The target was a bacterial DUF3795 domain-containing protein.

Target sequence: MIDNKRLELVAPCGIDCGICELYLCRDNQGLFDVLVSKGIPKEKIPCDGCRPNNGACPIMPETCKTYSCVSEKDLAFCTECNSFPCTKLHPAADRANVLPHNMKVYNLNQISRIGTQEFVKHSLENKKRYFSGKMEIGNGPQI

Starting minibinder sequence: MKFYKKGGGYYSSTDDYEFELFPMKLDNGTDILQVNVIKKSTDDMRFFLFKIDDDDLDDETLEKIVDFVLKNVKF

The two are predicted to dock like this:
Amino acid sequence: MIDNKRLELVAPCGIDCGICELYLCRDNQGLFDVLVSKGIPKEKIPCDGCRPNNGACPIMPETCKTYSCVSEKDLAFCTECNSFPCTKLHPAADRANVLPHNMKVYNLNQISRIGTQEFVKHSLENKKRYFSGKMEIGNGPQI
Amino acid sequence: MKFYKKGGGYYSSTDDYEFELFPMKLDNGTDILQVNVIKKSTDDMRFFLFKIDDDDLDDETLEKIVDFVLKNVKF
Repeated sequence: MIDNKRLELVAPCGIDCGICELYLCRDNQGLFDVLVSKGIPKEKIPCDGCRPNNGACPIMPETCKTYSCVSEKDLAFCTECNSFPCTKLHPAADRANVLPHNMKVYNLNQISRIGTQEFVKHSLENKKRYFSGKMEIGNGPQI
Repeated sequence: MKFYKKGGGYYSSTDDYEFELFPMKLDNGTDILQVNVIKKSTDDMRFFLFKIDDDDLDDETLEKIVDFVLKNVKF
């Protein structure tokens, strides 16, 4: 059974904070040290997730604009917005050709269809399929 | 095949599959189309990203993209 604290790690933008390295370093000192060596402020990690932090992310100087928007509209997820998928959900180009990063829209649609509890069972598999650097026809992003 | 527009996306279906197509723009200005394909019998879902020209999203173009997705998707 997936408990409520795990489900709260699914951000309104569809990112699963429960499989993010900034969160996971709480149980992995080696990962923590690597993140600090890459310039992540050590006082900002381990990250507690987007929802517990009210949109404050260790790698962002300001509160996430996507989080602020969905919070002001009192929505649980961006799929509940009539403008979905708006420009705030668009991926960054500089990482798409190395790692597929356009999981927000995919994740949000999966969450909308099967619910958060079923979604979190697939998050790690989806990350491995689309972030492993392997690009196959029929398996994900092609930029 | 016919596509209906809702919000920022285009939607269509066949007997066995649903399609959700989202035009998006990367921060470097590249226009892309994300295509989500759902197998109705299992609710399994996959997605594809395509580079597209931003002014050519008529039904004929979208149908060619969906045909490509159907020929290549693996669940």

However plausible they seem, the structures and binding effects described here were computed, not measured.

The first variant carried Leu26Asp, at a binder strand position where leucine lay against target Pro91 and Ala93. It scored far below the starting design, which remained the running best. No reliable pose emerged, but a carboxylate was probably a poor match for these small nonpolar residues.

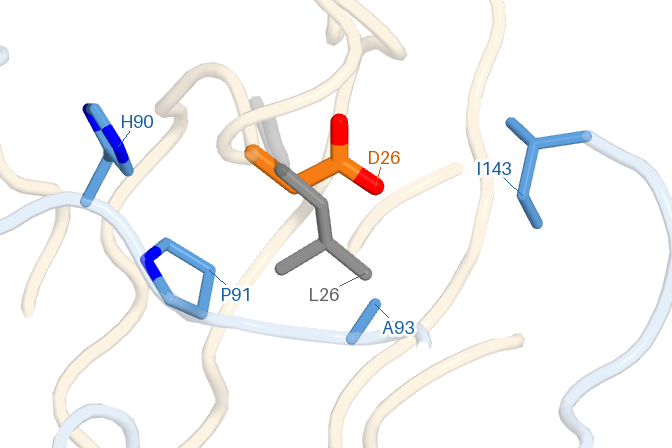
Binder Leu26Asp near target Pro91 and Ala93, with the old side chain gray, the new one orange and target residues blue. Each close-up shows one of several predicted models, with close polar atoms joined by dashes; the description keeps to bonds found in a majority of the models.

Phe48Ala removed a binder strand ring that only grazed target Asn139 and Gly140. This variant was expected to be a weaker binder than the running best. The alanine just reached target Pro141, and such marginal contacts did not explain the loss; the ring may have supported the binder's own fold.

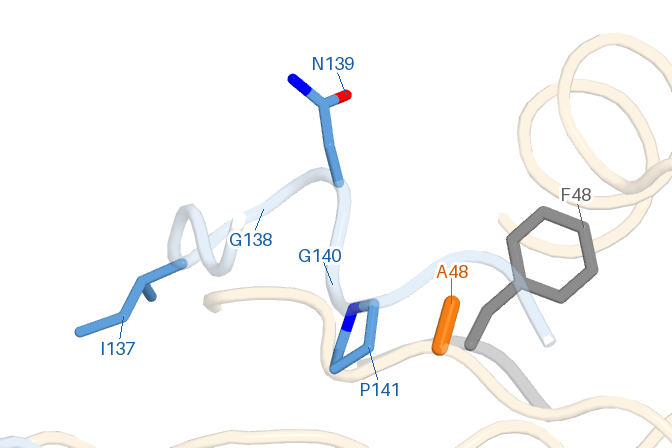
Binder Phe48Ala beside the target loop from Ile137 to Pro141.

Phe22Ile/Asp27Met/Asn72Tyr altered a strand, a loop and the helix of the binder. Phe22 had packed against target Phe84, Pro85 and Val105. Asp27 had touched target Ala92 and hydrogen-bonded to the Ala93 backbone, near the like charge of Asp94, while binder Asn72 made no steady contact. The variant scored far below the running best and could not be placed with confidence. Loss of the ring or the hydrogen bond could have contributed.

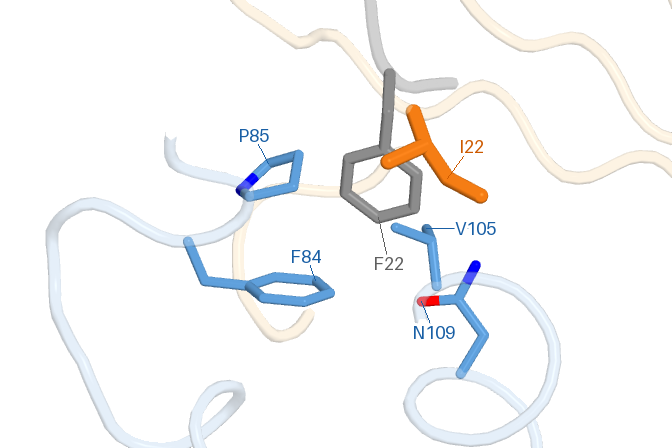
Binder Phe22Ile with target Phe84, Pro85, Val105 and Asn109.

In Phe22Tyr/Asn36Gly/Phe47Tyr, hydroxyls were added to binder Phe22, on the target's Phe84 patch, and to Phe47, which met target Tyr106, Tyr130 and Pro141. Binder Asn36 had only brushed target Val105, Tyr106 and Asn109. A much weaker binder was expected, and the pose was uncertain. The hydroxyls may have been hard to bury, or glycine may have loosened its strand.

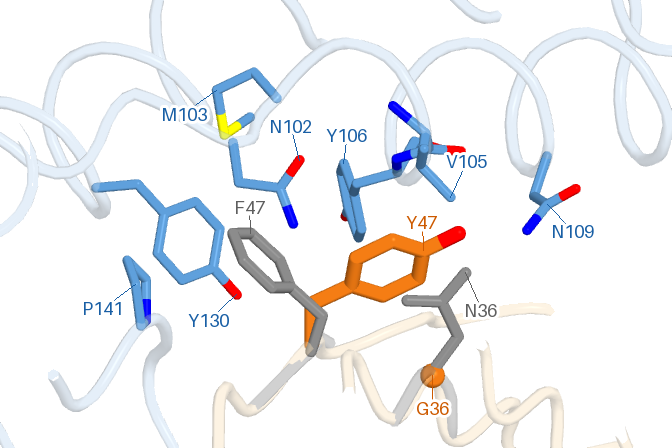
Binder Phe47Tyr and Asn36Gly, laid onto the earlier pose, near target Val105, Tyr106, Asn109, Tyr130 and Pro141.

The single swap Phe22Gln put an amide where the binder's ring had met target Phe84, Pro85 and Val105. It scored below the running best. Glutamine kept the Pro85 contact and hydrogen-bonded to target Asn109, and binder Phe48 settled against target Asn139. These gains apparently did not repay the lost nonpolar packing.

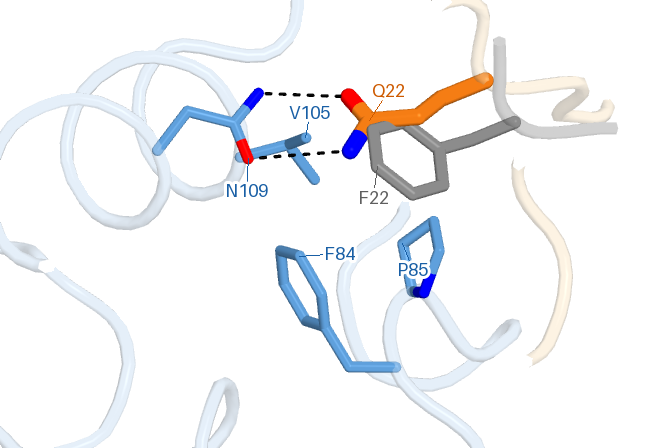
Binder Phe22Gln with target Phe84, Pro85, Val105 and Asn109.

Met45Phe/Phe48His/Phe68Val replaced a binder strand methionine that lay along target Tyr106, Asn109 and Gln110 and made a backbone hydrogen bond with Tyr106. Binder Phe48 had skimmed target Asn139 and Gly140, and helical Phe68 had no persistent partner. The combination scored far below the running best, with no dependable pose. A rigid ring at position 45 may have crowded the target helix, although the other swaps could also have disturbed the fold.

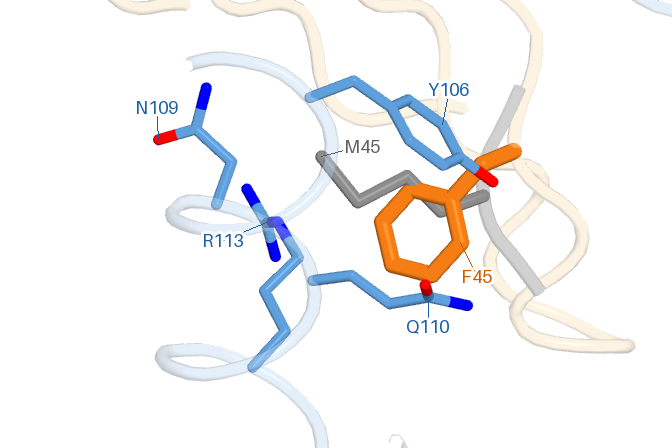
Binder Met45Phe beside target Tyr106, Asn109, Gln110 and Arg113.

Phe22Leu exchanged the binder ring on target Phe84, Pro85 and Val105 for a branched aliphatic group. The variant was expected to be a far weaker binder, and its placement was unresolved. Because leucine fared worse than glutamine, hydrophobicity alone seemed insufficient. The site may prefer a flat ring, with a hydrogen bond to target Asn109 offering partial compensation.

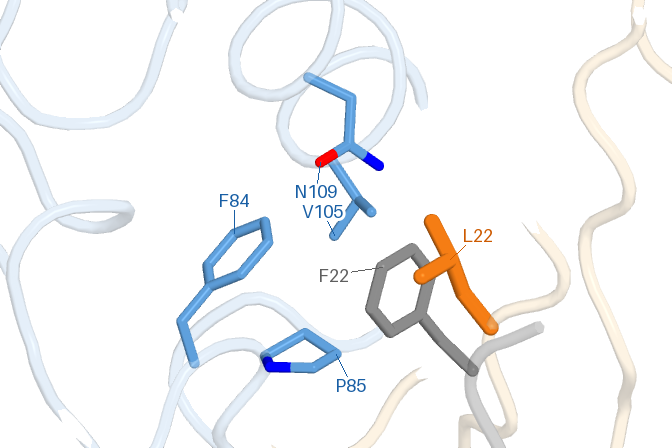
Binder Phe22Leu with target Phe84, Pro85, Val105 and Asn109.

Phe50Glu introduced a charge at a binder strand position that had no steady contact with the target. It scored above the starting design and became the running best. Glu50 rested against target Gly140, binder Met24 gained target Pro85, and binder Met45 lost its packing with target Asn109. No new salt bridge appeared, so the benefit may have come from better seating of the strand along the target loop. Subsequent variants carried Glu50.

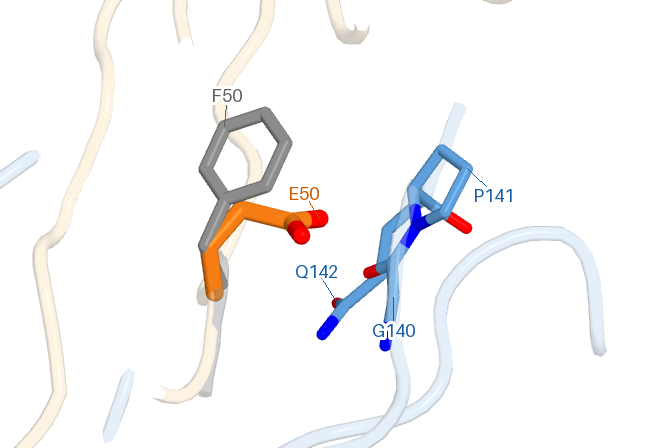
Binder Phe50Glu beside target Gly140, Pro141 and Gln142.

Lys25Met/Asp27Leu/Phe68Met was made on this background, where binder Lys25 had a backbone hydrogen bond with target His90, Asp27 engaged target Ala92 and Ala93, and Phe68 now touched target Pro141. The variant scored far below the running best. Met25 preserved the backbone bond, but Leu27 kept only the Ala92 packing, and Met68 merely grazed target Gly138. Binder Met24 and Asn28 also parted from target Pro85 and Ala93, respectively. A looser hold on several target loops was a plausible cause.

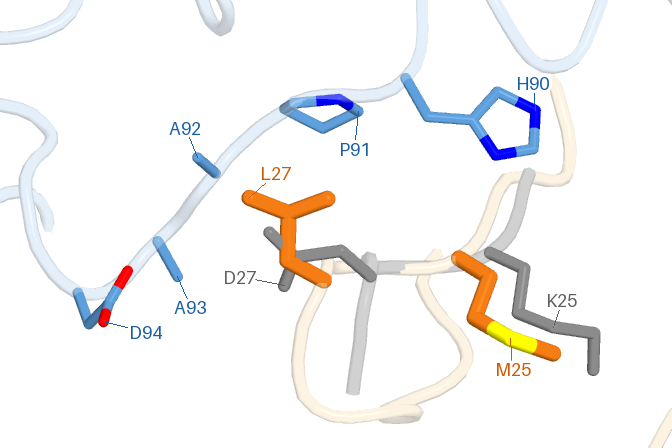
Binder Asp27Leu and Lys25Met along the target loop from His90 to Asp94.

Phe22His/Leu26Phe/Phe68Tyr changed three nonpolar binder residues. Phe22 had contacted target Phe84, Pro85, Val105 and Asn109; Leu26, target Pro91, Ala93 and Ile137; and Phe68, target Pro141. A weaker binder than the running best was expected. His22 retained the nonpolar partners and hydrogen-bonded to Asn109, Phe26 added target Ala92, and binder Met45 regained Asn109, whereas Tyr68 only skimmed target Gly140. The largely preserved contacts gave no clear explanation, though burying a more polar ring may have carried a cost.

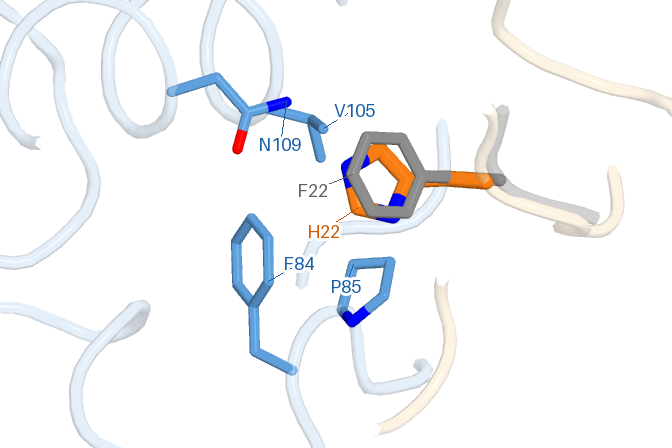
Binder Phe22His with target Phe84, Pro85, Val105 and Asn109.

Met45Phe was then made alone, replacing the binder methionine that lay against target Tyr106 and Gln110. It scored far below the running best and yielded no trustworthy pose. This swap was thus sufficient for a large predicted loss, suggesting that the helix surface accommodated a flexible chain better than a bulky ring.

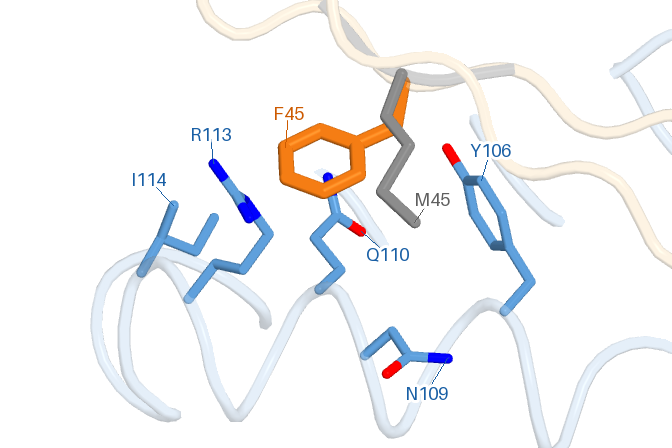
Binder Met45Phe near target Tyr106, Asn109, Gln110, Arg113 and Ile114.

Ile32Lys placed a long, charged side chain where a binder strand isoleucine had touched target Pro91. The result was expected to be a much weaker binder. No convincing pose was found; proline offers no countercharge, so burying the lysine was probably unfavorable.

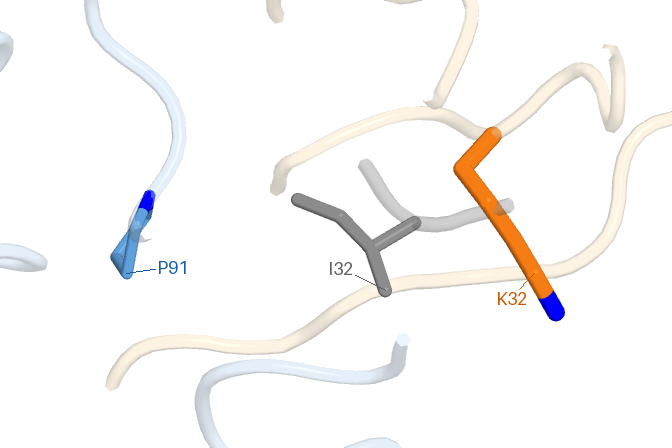
Binder Ile32Lys beside target Pro91.

Asp27Leu on its own removed the binder loop carboxylate that sat against target Ala92 and hydrogen-bonded to the Ala93 backbone. This variant scored below the running best. Leucine made no lasting target contact, which suggested that the polar bond had helped hold the loop in place.

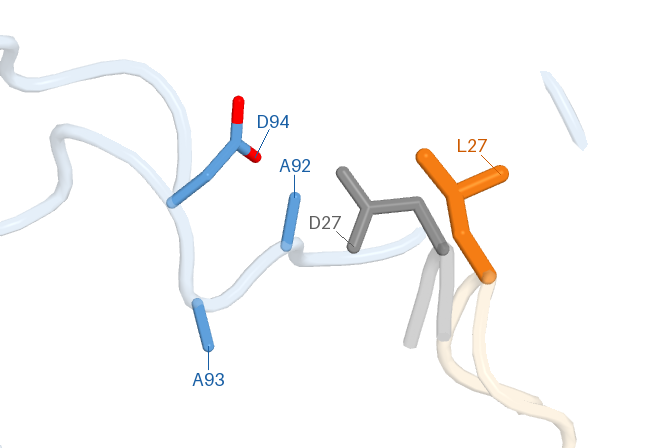
Binder Asp27Leu near target Ala92, Ala93 and Asp94.

Phe22Met/Leu26Ile/Leu49Gln altered binder Phe22, on the target's Phe84 patch, and two binder leucines that both touched target Pro91 and Ile137. Leu49 had also made a backbone hydrogen bond with target Gln142. The variant scored far below the running best. Met22 held only target Pro85 and Val105, Ile26 held only Pro91, and Gln49 traded its contacts for a main-chain bond with target Gly138. Target Pro141 passed from binder Phe48 to Phe47. Thinner nonpolar packing was the likely cause, though no single swap could be blamed.

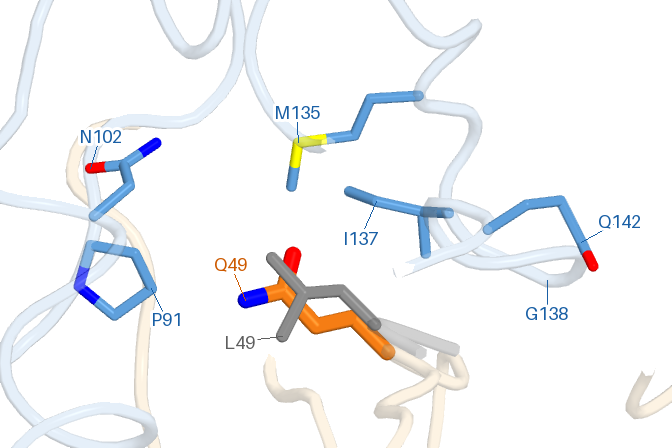
Binder Leu49Gln among target Pro91, Ile137, Gly138 and Gln142.

Leu26Arg/Met45Val/Leu49Val changed the same binder leucines at target Pro91 and Ile137, together with the methionine on target Tyr106 and Gln110. It was expected to be a far weaker binder. The pose shifted, leaving Arg26 scarcely touching target Ala93, Val45 on target Arg129 and Val49 on target Met135. Binder Asp43 gained a backbone bond with Arg129, but those with target Phe84 and His90 disappeared, as did packing between binder Glu20 and target Asn109. Together, the original side chains had probably kept the sheet aligned.

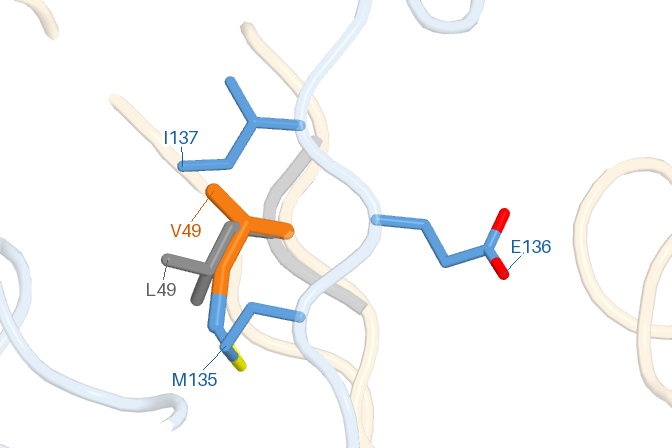
Binder Leu49Val near target Met135, Glu136 and Ile137, with the old binder laid onto the new pose.

Asp27Tyr put an aromatic ring at the binder loop position that engaged target Ala92 and the Ala93 backbone. It scored below the running best. Tyrosine kept the Ala92 packing without the hydrogen bond, and binder Asn28 left Ala93, although binder Met45 regained target Asn109. As with leucine, extra bulk seemed no substitute for the aspartate's bond.

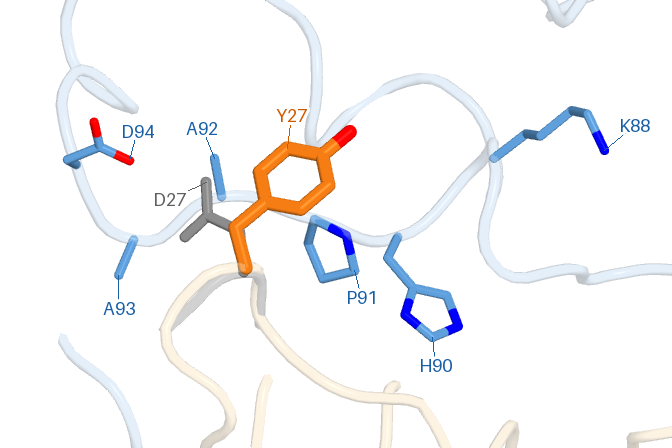
Binder Asp27Tyr beside target Pro91, Ala92, Ala93 and Asp94.

Gly8Asn/Ile38Val/Leu49Phe spanned a loop and two strands of the binder. Gly8 had shared a main-chain hydrogen bond with target Phe84, Ile38 had leaned on target Arg113, and Leu49 had engaged target Pro91, Ile137 and Gln142. This variant was expected to be a stronger binder and became the running best. Asn8 kept the Phe84 bond and added bonds to the target backbone at Ser83 and Pro85, while Val38 stayed on Arg113. Phe49 packed against target Pro91, Asn102, Gly140 and Pro141 and paired its backbone with Gly140. Binder Met45 regained target Asn109, whereas binder Met24 and Asn28 lost target Pro85 and Ala93, respectively. The added hydrogen bonds and the larger ring may both have helped, but neither swap was tested alone.

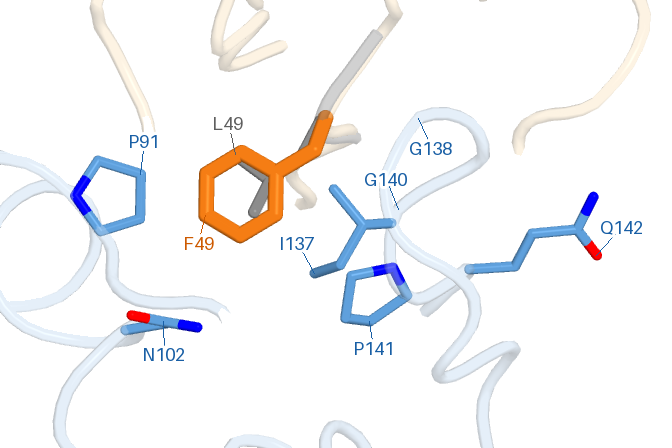
Binder Leu49Phe among target Pro91, Asn102, Gly140 and Pro141.

The best design overall was therefore Gly8Asn/Ile38Val/Leu49Phe/Phe50Glu. It scored far above the starting design, and its interface was predicted with confidence.

Final sequence: MKFYKKGNGYYSSTDDYEFELFPMKLDNGTDILQVNVVKKSTDDMRFFFEKIDDDDLDDETLEKIVDFVLKNVKF

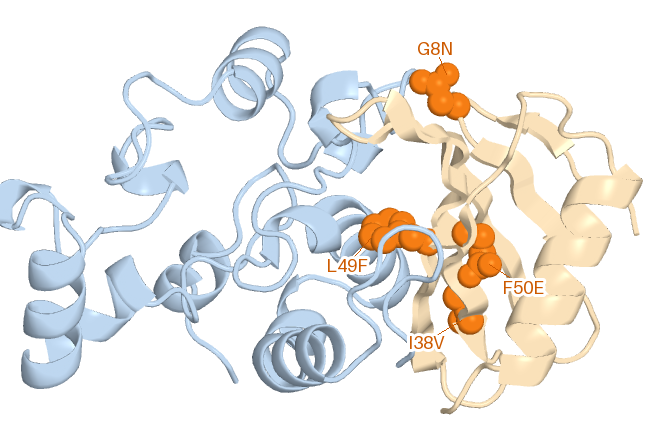
The whole final complex, with the target pale blue, the binder pale orange and the side chains that differ from the start as orange spheres.

Overall, the predictions favored a binder sheet with closely fitting nonpolar side chains: Phe22 on target Phe84, Pro85 and Val105; Met24, Leu26, Ile32 and Phe49 around target Pro91; and flexible Met45 and aromatic Phe47 at target Tyr106. At the edges, they favored short polar residues that bonded to the backbone of target loops, namely Asp27 and, with less direct evidence, Asn8. Glutamate was preferred to phenylalanine at binder position 50, and phenylalanine to alanine at 48. Salt bridges from binder Glu18 and Asp43 to target Arg113, and the bond from binder Glu20 to target Asn109, were present at both start and finish but were never tested by a swap. The predictions disfavored charge at binder positions 26 and 32, a bulky ring at 45, loss of the hydrogen bond at 27, and every variant that replaced Phe22.